Interviewer: The starting design is a nanobody against an adhesin from Bacillales.

Target: MNVTSDAVEFLKSVVEEKGAEGIRFFKAGEGCCGPSFGLGLDPSQESDQIHQLDGLQLAVDAELKDSVDAITLDVEETPEGPQIVMLGGNAC

Starting nanobody: EVQLVESGGGLVQPGGSLTLSCAASGFESDIHSMAWYRQAPGKKRELVAGINELVGPEYMDSVKGRFTISRDNAKNSVYLQMNSLRAEDTAVYYCAALGYDGGTYYYYWGQGTLVTVSS

Backbone model:
Amino acid sequence: MNVTSDAVEFLKSVVEEKGAEGIRFFKAGEGCCGPSFGLGLDPSQESDQIHQLDGLQLAVDAELKDSVDAITLDVEETPEGPQIVMLGGNAC
Amino acid sequence: EVQLVESGGGLVQPGGSLTLSCAASGFESDIHSMAWYRQAPGKKRELVAGINELVGPEYMDSVKGRFTISRDNAKNSVYLQMNSLRAEDTAVYYCAALGYDGGTYYYYWGQGTLVTVSS
């Protein structure tokens, strides 16, 4: 899984503002987006694969470790402000 | 109790527009994502558009540029603006929401609203 420098900086600011441990890439369940996964501010779980990215903790659900290799997180500016975009996969 | 209430479906001519709405209630915490699915007769249910609290909107290829999903976090509501409608968009449209409770993620589904695109 790839996270651009801009996305790391943005996510670090969100994590700090919310007082979260980091971000979590989670399995979203059946019926959402094919091999379904989501991104949230949830605490890591014991089986998660932990990545440290310049002070940002990214936890990946163990069931997704092979599914995230082709995914890139980037940030896009919108009229409503910056938003994370997920390239090479589907967000749910 | 969690409920999803859909509205806005109907009969429209090709090239027309509709706005679908879905209001979610009964969630104890913020909803992580909301999405619209559709199912045409004899076809499997397919994702039309989805929106997440951190990630920007995603669309199936055939609706990009024609459909816009948006979310009102204060109301836990999601909207689907459908423009330039085609006969192939005819389906029952379902709202879905992803909730989180105690480390587990749950999907909830609405009852569906019918969209018919017919000349």

How does it sit?

Designer: Its CDR2 loop lies against target Leu39 and Ile84, while CDR1 and CDR3 gather around target Phe26 and Asp42. All structures and outcomes here are computed, not measured. Numbering is sequential along each chain, with no antibody scheme. Each trial mutates the best binder so far, called the reference.

Interviewer: In CDR2, Leu54 touches target Leu39 and Gly40 and shares a backbone hydrogen bond with target Ile84. Does p.Leu54Val make the binder stick better?

Designer: No, predicted binding worsens, so leucine stays. The variant cannot be placed reliably, but the shorter valine may fill this hydrophobic site less well.

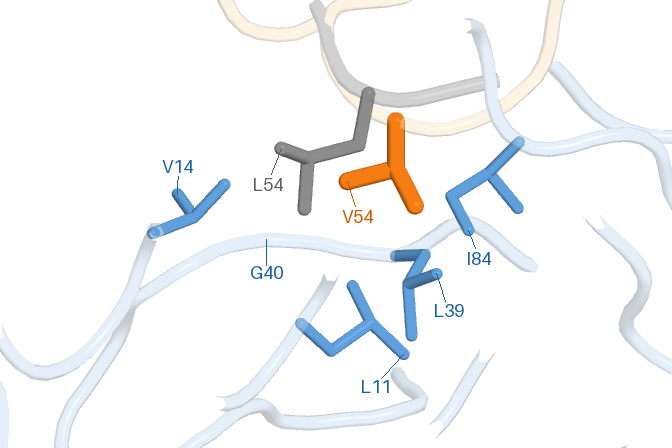
The p.Leu54Val variant is laid onto the reference pose, old side chain gray and new orange, with target residues including Leu39, Gly40 and Ile84 in blue. Here and below, any dashes link polar atoms that lie close in one sampled model; only those that persist from model to model count as bonds in the text.

Interviewer: In CDR3, Leu98 rests against target Phe26 and Ala28, while Tyr106 has no lasting contact. Would p.Leu98Val with p.Tyr106Val make binding worse or better?

Designer: Far better, by prediction, and this becomes the reference. Val98 keeps both partners, and Val106 stays off the target. Elsewhere, binder Tyr37 hydrogen-bonds to the backbone of target Glu30, binder Leu47 meets target Gly31, and binder Glu58 hydrogen-bonds to target Ser36. Smaller side chains may let the framework settle closer, though neither mutation can be credited alone.

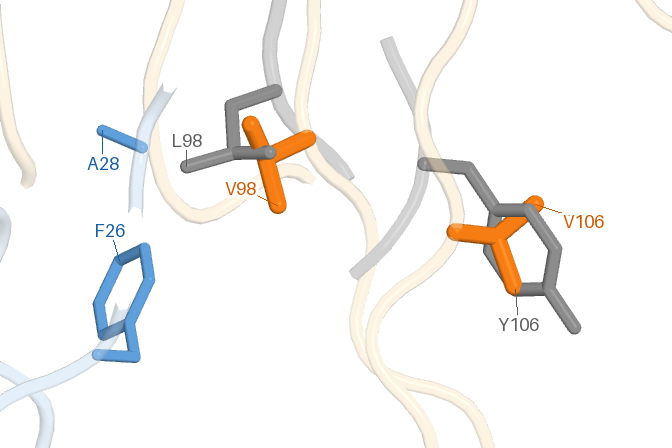
The mutations p.Leu98Val and p.Tyr106Val appear with target Phe26 and Ala28.

Interviewer: Gly56 in CDR2 shares a backbone hydrogen bond with target Ile84. In which direction does p.Gly56Arg move binding?

Designer: Upward in the prediction, and it is carried forward. Arg56 keeps that bond, lies against target Glu76 and Val85, and forms a salt bridge with the glutamate. These gains probably outweigh the contacts lost between binder Leu54 and target Gly40, and binder Tyr107 and target Ala28.

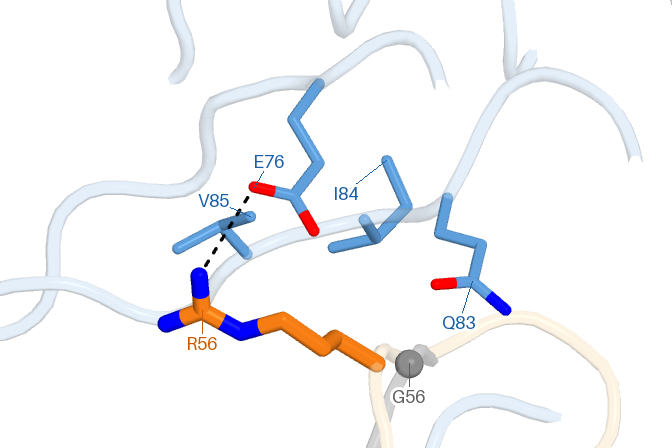
The mutation p.Gly56Arg is shown with target Glu76, Ile84 and Val85.

Interviewer: Binder Arg56 now holds that bridge, and Leu54 still contacts target Leu39 and Ile84. What do you predict for p.Leu54Phe with p.Arg56Trp?

Designer: Probably far weaker engagement, so the reference stands. No dependable pose emerges. Tryptophan cannot form the salt bridge and phenylalanine may crowd its site, but their effects cannot be separated.

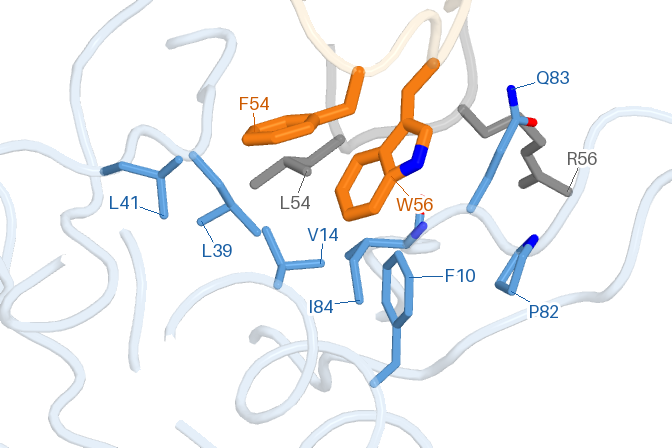
The variant with p.Leu54Phe and p.Arg56Trp is overlaid on the reference pose near target Val14, Leu39 and Ile84.

Interviewer: Ser33 in CDR1 only grazes target Phe26 and Ala28. Is binding enhanced by p.Ser33Asn?

Designer: Yes, modelled binding is enhanced, and the mutation is kept. Asn33 sits against both residues, suggesting that its extra length closes a gap. Binder Tyr100 also reaches target Pro43, and binder Tyr107 trades packing against target Lys27 for Ala28.

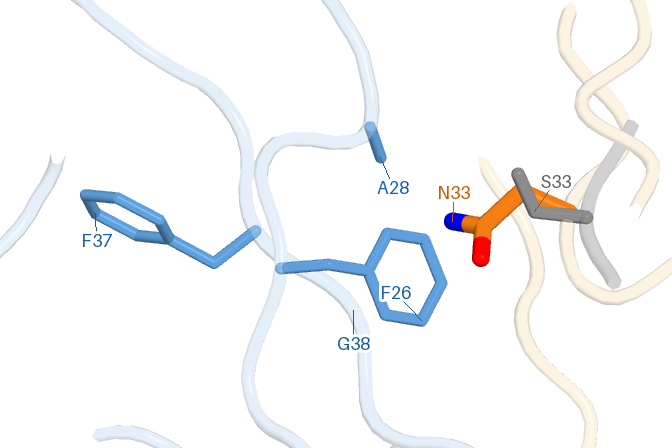
The mutation p.Ser33Asn appears among target Phe26, Ala28, Phe37 and Gly38.

Interviewer: His32 in CDR1 touches target Phe26 and hydrogen-bonds to target Asp42, while binder Arg56 pairs with target Glu76. Does p.His32Tyr with p.Arg56Ala improve the grip?

Designer: No, computed binding is far worse, and neither is kept. Tyr32 retains the histidine's contacts and adds target Gly40. Ala56 keeps only the backbone bond, losing target Glu76 and Val85. That loss is a plausible cause, although the tyrosine may contribute.

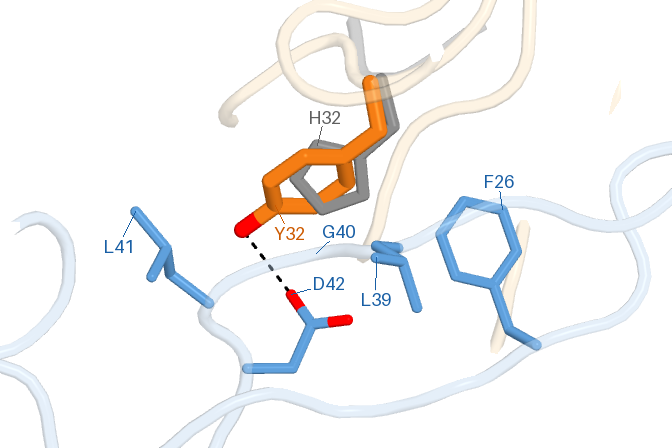
The mutation p.His32Tyr is shown with target Phe26, Gly40 and Asp42.

Interviewer: Binder His32 therefore remains by target Phe26 and Asp42, and Val55 in CDR2 touches target Leu39, Ile84 and Met86. Would p.His32Lys with p.Val55Ile be worse or better?

Designer: Better in predicted binding, giving a new reference. Lys32 stays against target Phe26 and forms a salt bridge with Asp42. Ile55 adds target Gly38, while binder Tyr100 loses target Pro43. Both charge pairing and fuller hydrophobic packing could help.

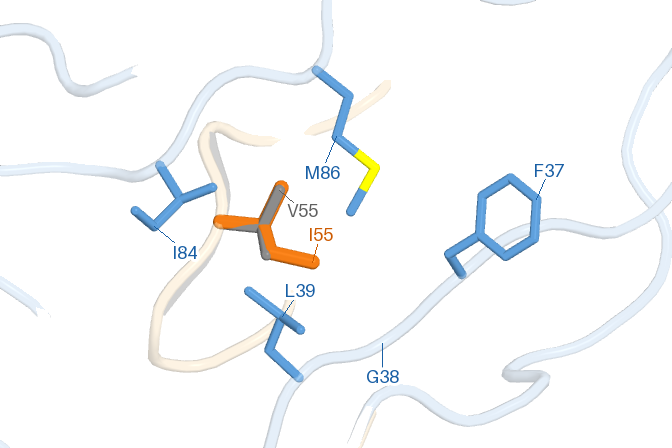
The mutation p.Val55Ile appears with target Gly38, Leu39, Ile84 and Met86.

Interviewer: Gly99 in CDR3 makes no consistent target contact. Which way does binding go with p.Gly99Ala?

Designer: There is no clear predicted shift, so glycine stays. Ala99 also finds no partner, which may explain the indifference, although binder Tyr100 regains target Pro43.

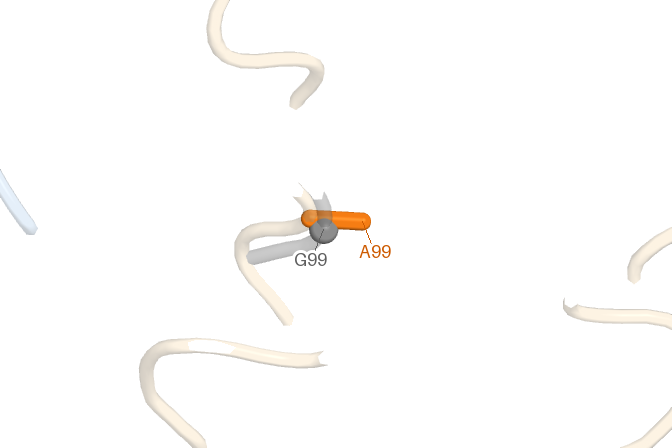
The mutation p.Gly99Ala is shown with no target residue near enough to draw.

Interviewer: Glu28 in CDR1 and Thr104 in CDR3 lack stable contacts. Binder Tyr107 touches target Lys27 and Ala28, hydrogen-bonding to the lysine's backbone. What follows from p.Glu28Ile, p.Thr104Arg and p.Tyr107Thr together?

Designer: Stronger engagement is expected, and all three join the reference. None of the new residues holds onto the target. Binder Asn33 gains a hydrogen bond to the backbone of target Phe37, while binder Ile55 loses target Ile84. These contacts do not readily explain the gain.

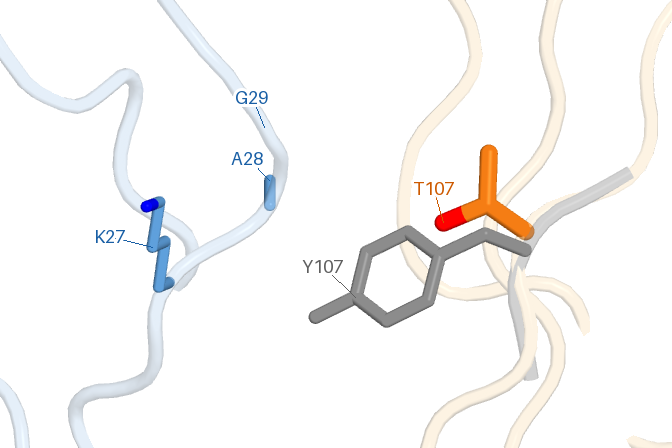
The mutation p.Tyr107Thr appears beside target Lys27, Ala28 and Gly29.

Interviewer: Binder Arg56 still bridges to target Glu76 and leans on Val85. Is binding enhanced by p.Arg56Glu?

Designer: No, predicted binding is greatly diminished, so arginine stays. Glu56 keeps the backbone bond and the contact with target Val85, but puts a negative charge beside target Glu76, making repulsion a likely cause. Binder Asn33 and Tyr37 also lose their hydrogen bonds to the target backbone.

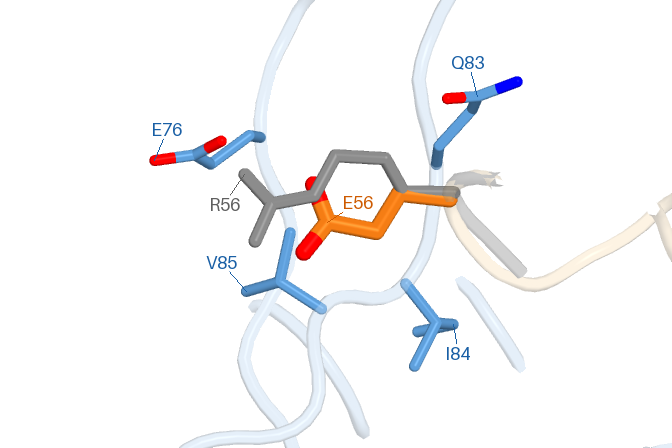
The mutation p.Arg56Glu is shown with target Glu76, Ile84 and Val85.

Interviewer: Binder Ile55 lies against target Gly38, Leu39 and Met86. Does p.Ile55Val make the binder stick better?

Designer: No, modelled binding is worse, and isoleucine stays. Val55 regains target Ile84 but gives up Gly38. Binder Leu54 loses target Val14, and binder Asn33 loses its hydrogen bond. Isoleucine's extra carbon seems to help seat the loop.

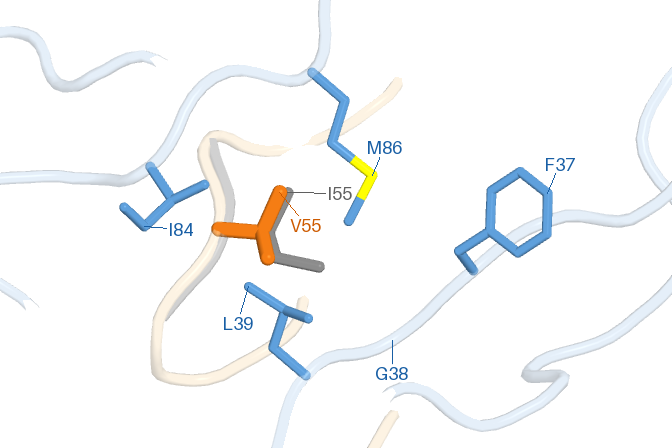
The mutation p.Ile55Val appears with target Gly38, Leu39, Ile84 and Met86.

Interviewer: Binder Lys32 touches target Phe26 and pairs with Asp42. Would p.Lys32Asn be worse or better?

Designer: Far worse, by prediction, so lysine remains. Asn32 still meets target Phe26, but offers Asp42 a hydrogen bond in place of the salt bridge. Binder Asn33 loses its bond too, although binder Ile55 regains target Ile84. Lysine's charge and reach probably both matter.

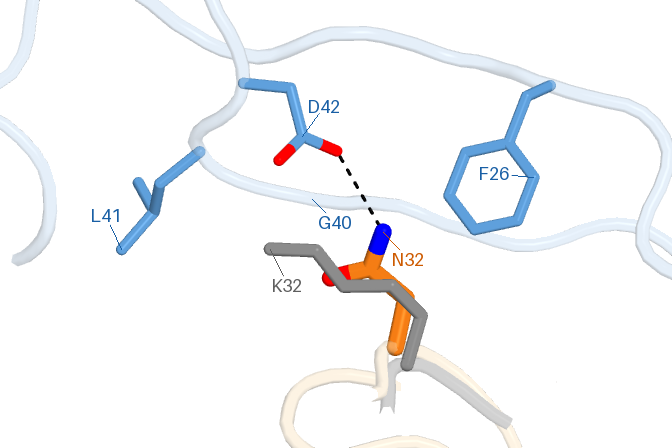
The mutation p.Lys32Asn is shown with target Phe26 and Asp42.

Interviewer: Binder Leu54 now touches target Val14 and Leu39, with its backbone bonded to Ile84. Tyr59 in CDR2 has no regular partner. Where do p.Leu54Val and p.Tyr59Arg take binding?

Designer: Sharply downward in the prediction, and the reference holds. Val54 touches target Leu39 and Gly40 but loses Val14 and the backbone bond. Binder Asn33, Tyr37 and Leu47 lose contacts too, though binder Val98 gains target Phe26. Valine's earlier setback makes it a suspect, without clearing Arg59.

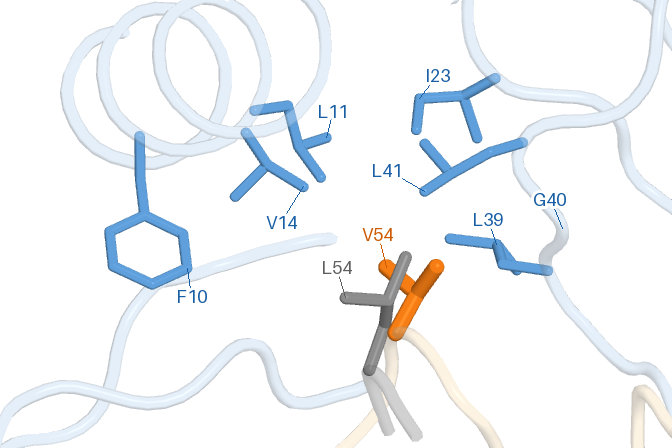
The mutation p.Leu54Val appears with target Val14, Leu39 and Gly40.

Interviewer: Binder Ile55 covers target Gly38, Leu39 and Met86. In CDR3, Tyr100 touches target Asp42, while Tyr105 rests on target Phe26 and hydrogen-bonds to Arg24 and Asp42. What do you predict for p.Ile55Arg, p.Tyr100Phe and p.Tyr105Leu?

Designer: Probably much weaker engagement, and none is kept. The pose is too uncertain to read. A charge in a hydrophobic patch could hurt, as could losing the hydrogen bonds of Tyr105.

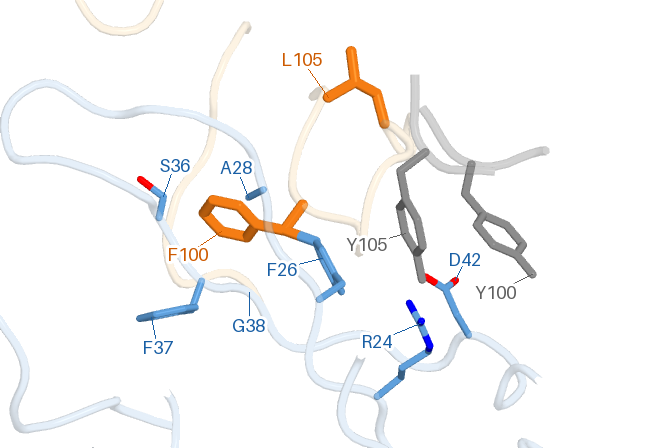
The mutations p.Tyr105Leu and p.Tyr100Phe are shown with target Arg24, Phe26 and Asp42.

Interviewer: On the binder, Ile28 has no settled contact, Lys32 meets target Phe26 and Asp42, and Val98 touches target Ala28. Do p.Ile28Thr, p.Lys32Asn and p.Val98Leu enhance binding?

Designer: No, computed binding is greatly diminished, leaving the reference unchanged. There is no trustworthy pose. Asn32 was already costly alone, and the larger Leu98 might add to that.

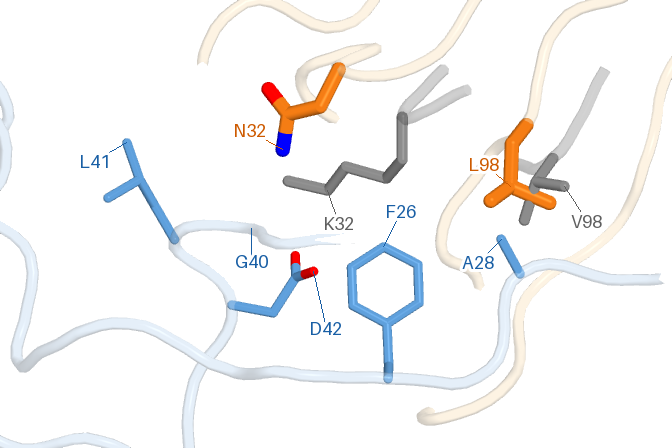
The mutations p.Lys32Asn and p.Val98Leu appear with target Phe26, Ala28 and Asp42.

Interviewer: Asn52 in CDR2 hydrogen-bonds to the backbone of target Leu39, and binder Tyr100 lies against target Asp42. Does p.Asn52Ile with p.Tyr100His improve binding?

Designer: No, predicted binding is far worse, and both are dropped. The variant's placement is unclear. Isoleucine's side chain cannot make that hydrogen bond, and histidine may cover target Asp42 less well, so either could be responsible.

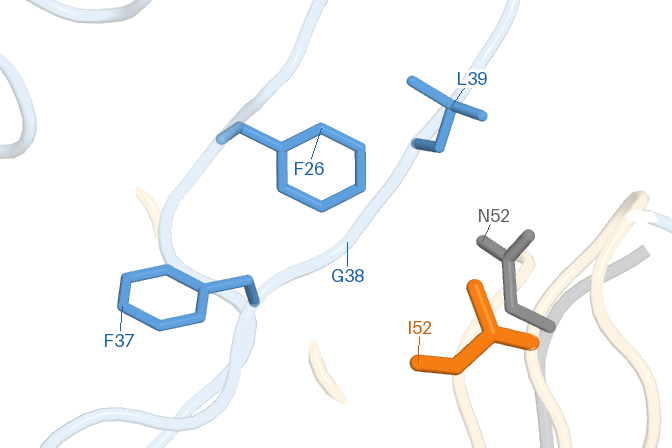
The mutation p.Asn52Ile is shown with target Phe37, Gly38 and Leu39.

Interviewer: Which design comes out best overall?

Designer: The reference from the ninth trial, with a confidently modelled interface and far better predicted binding than the start. It carries p.Glu28Ile, p.His32Lys, p.Ser33Asn, p.Val55Ile, p.Gly56Arg, p.Leu98Val, p.Thr104Arg, p.Tyr106Val and p.Tyr107Thr.

Its sequence is: EVQLVESGGGLVQPGGSLTLSCAASGFISDIKNMAWYRQAPGKKRELVAGINELIRPEYMDSVKGRFTISRDNAKNSVYLQMNSLRAEDTAVYYCAAVGYDGGRYVTYWGQGTLVTVSS

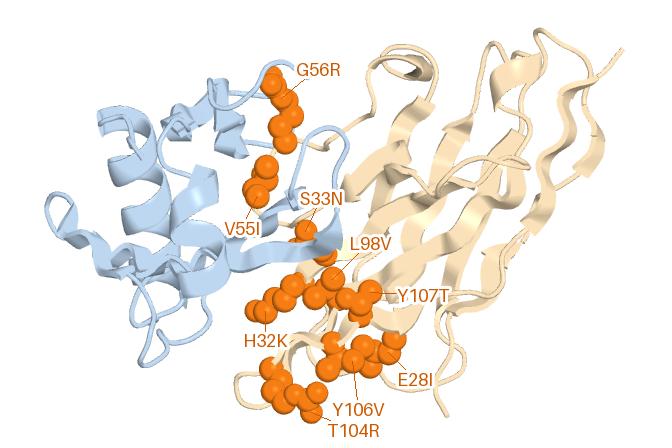
The whole final complex shows the target in pale blue and the binder in pale orange, with side chains that differ from the start as orange spheres.

Interviewer: What does this target want from a binder?

Designer: The predictions favor positive side chains facing two target acids: binder Lys32 at Asp42 and binder Arg56 at Glu76. They also favor closely fitted aliphatic residues in CDR2, with Leu54 against target Val14 and Leu39, and Ile55 against target Gly38, Leu39 and Met86. The binder backbone at 54 and 56 bonds to target Ile84.

Near target Phe26 and Ala28, they favor asparagine at binder position 33 and, less certainly, a compact valine at 98. Binder Asn52 and Tyr105 supply hydrogen bonds and Tyr100 covers target Asp42, so all three seem worth keeping, though none was changed alone.

The predictions argue against a negative charge at binder position 56, a short neutral residue at 32, and valine at 54 or 55. On the weaker evidence of combined mutations, they also discourage bulky aromatics at 54 and 56, alanine at 56, and arginine at 55.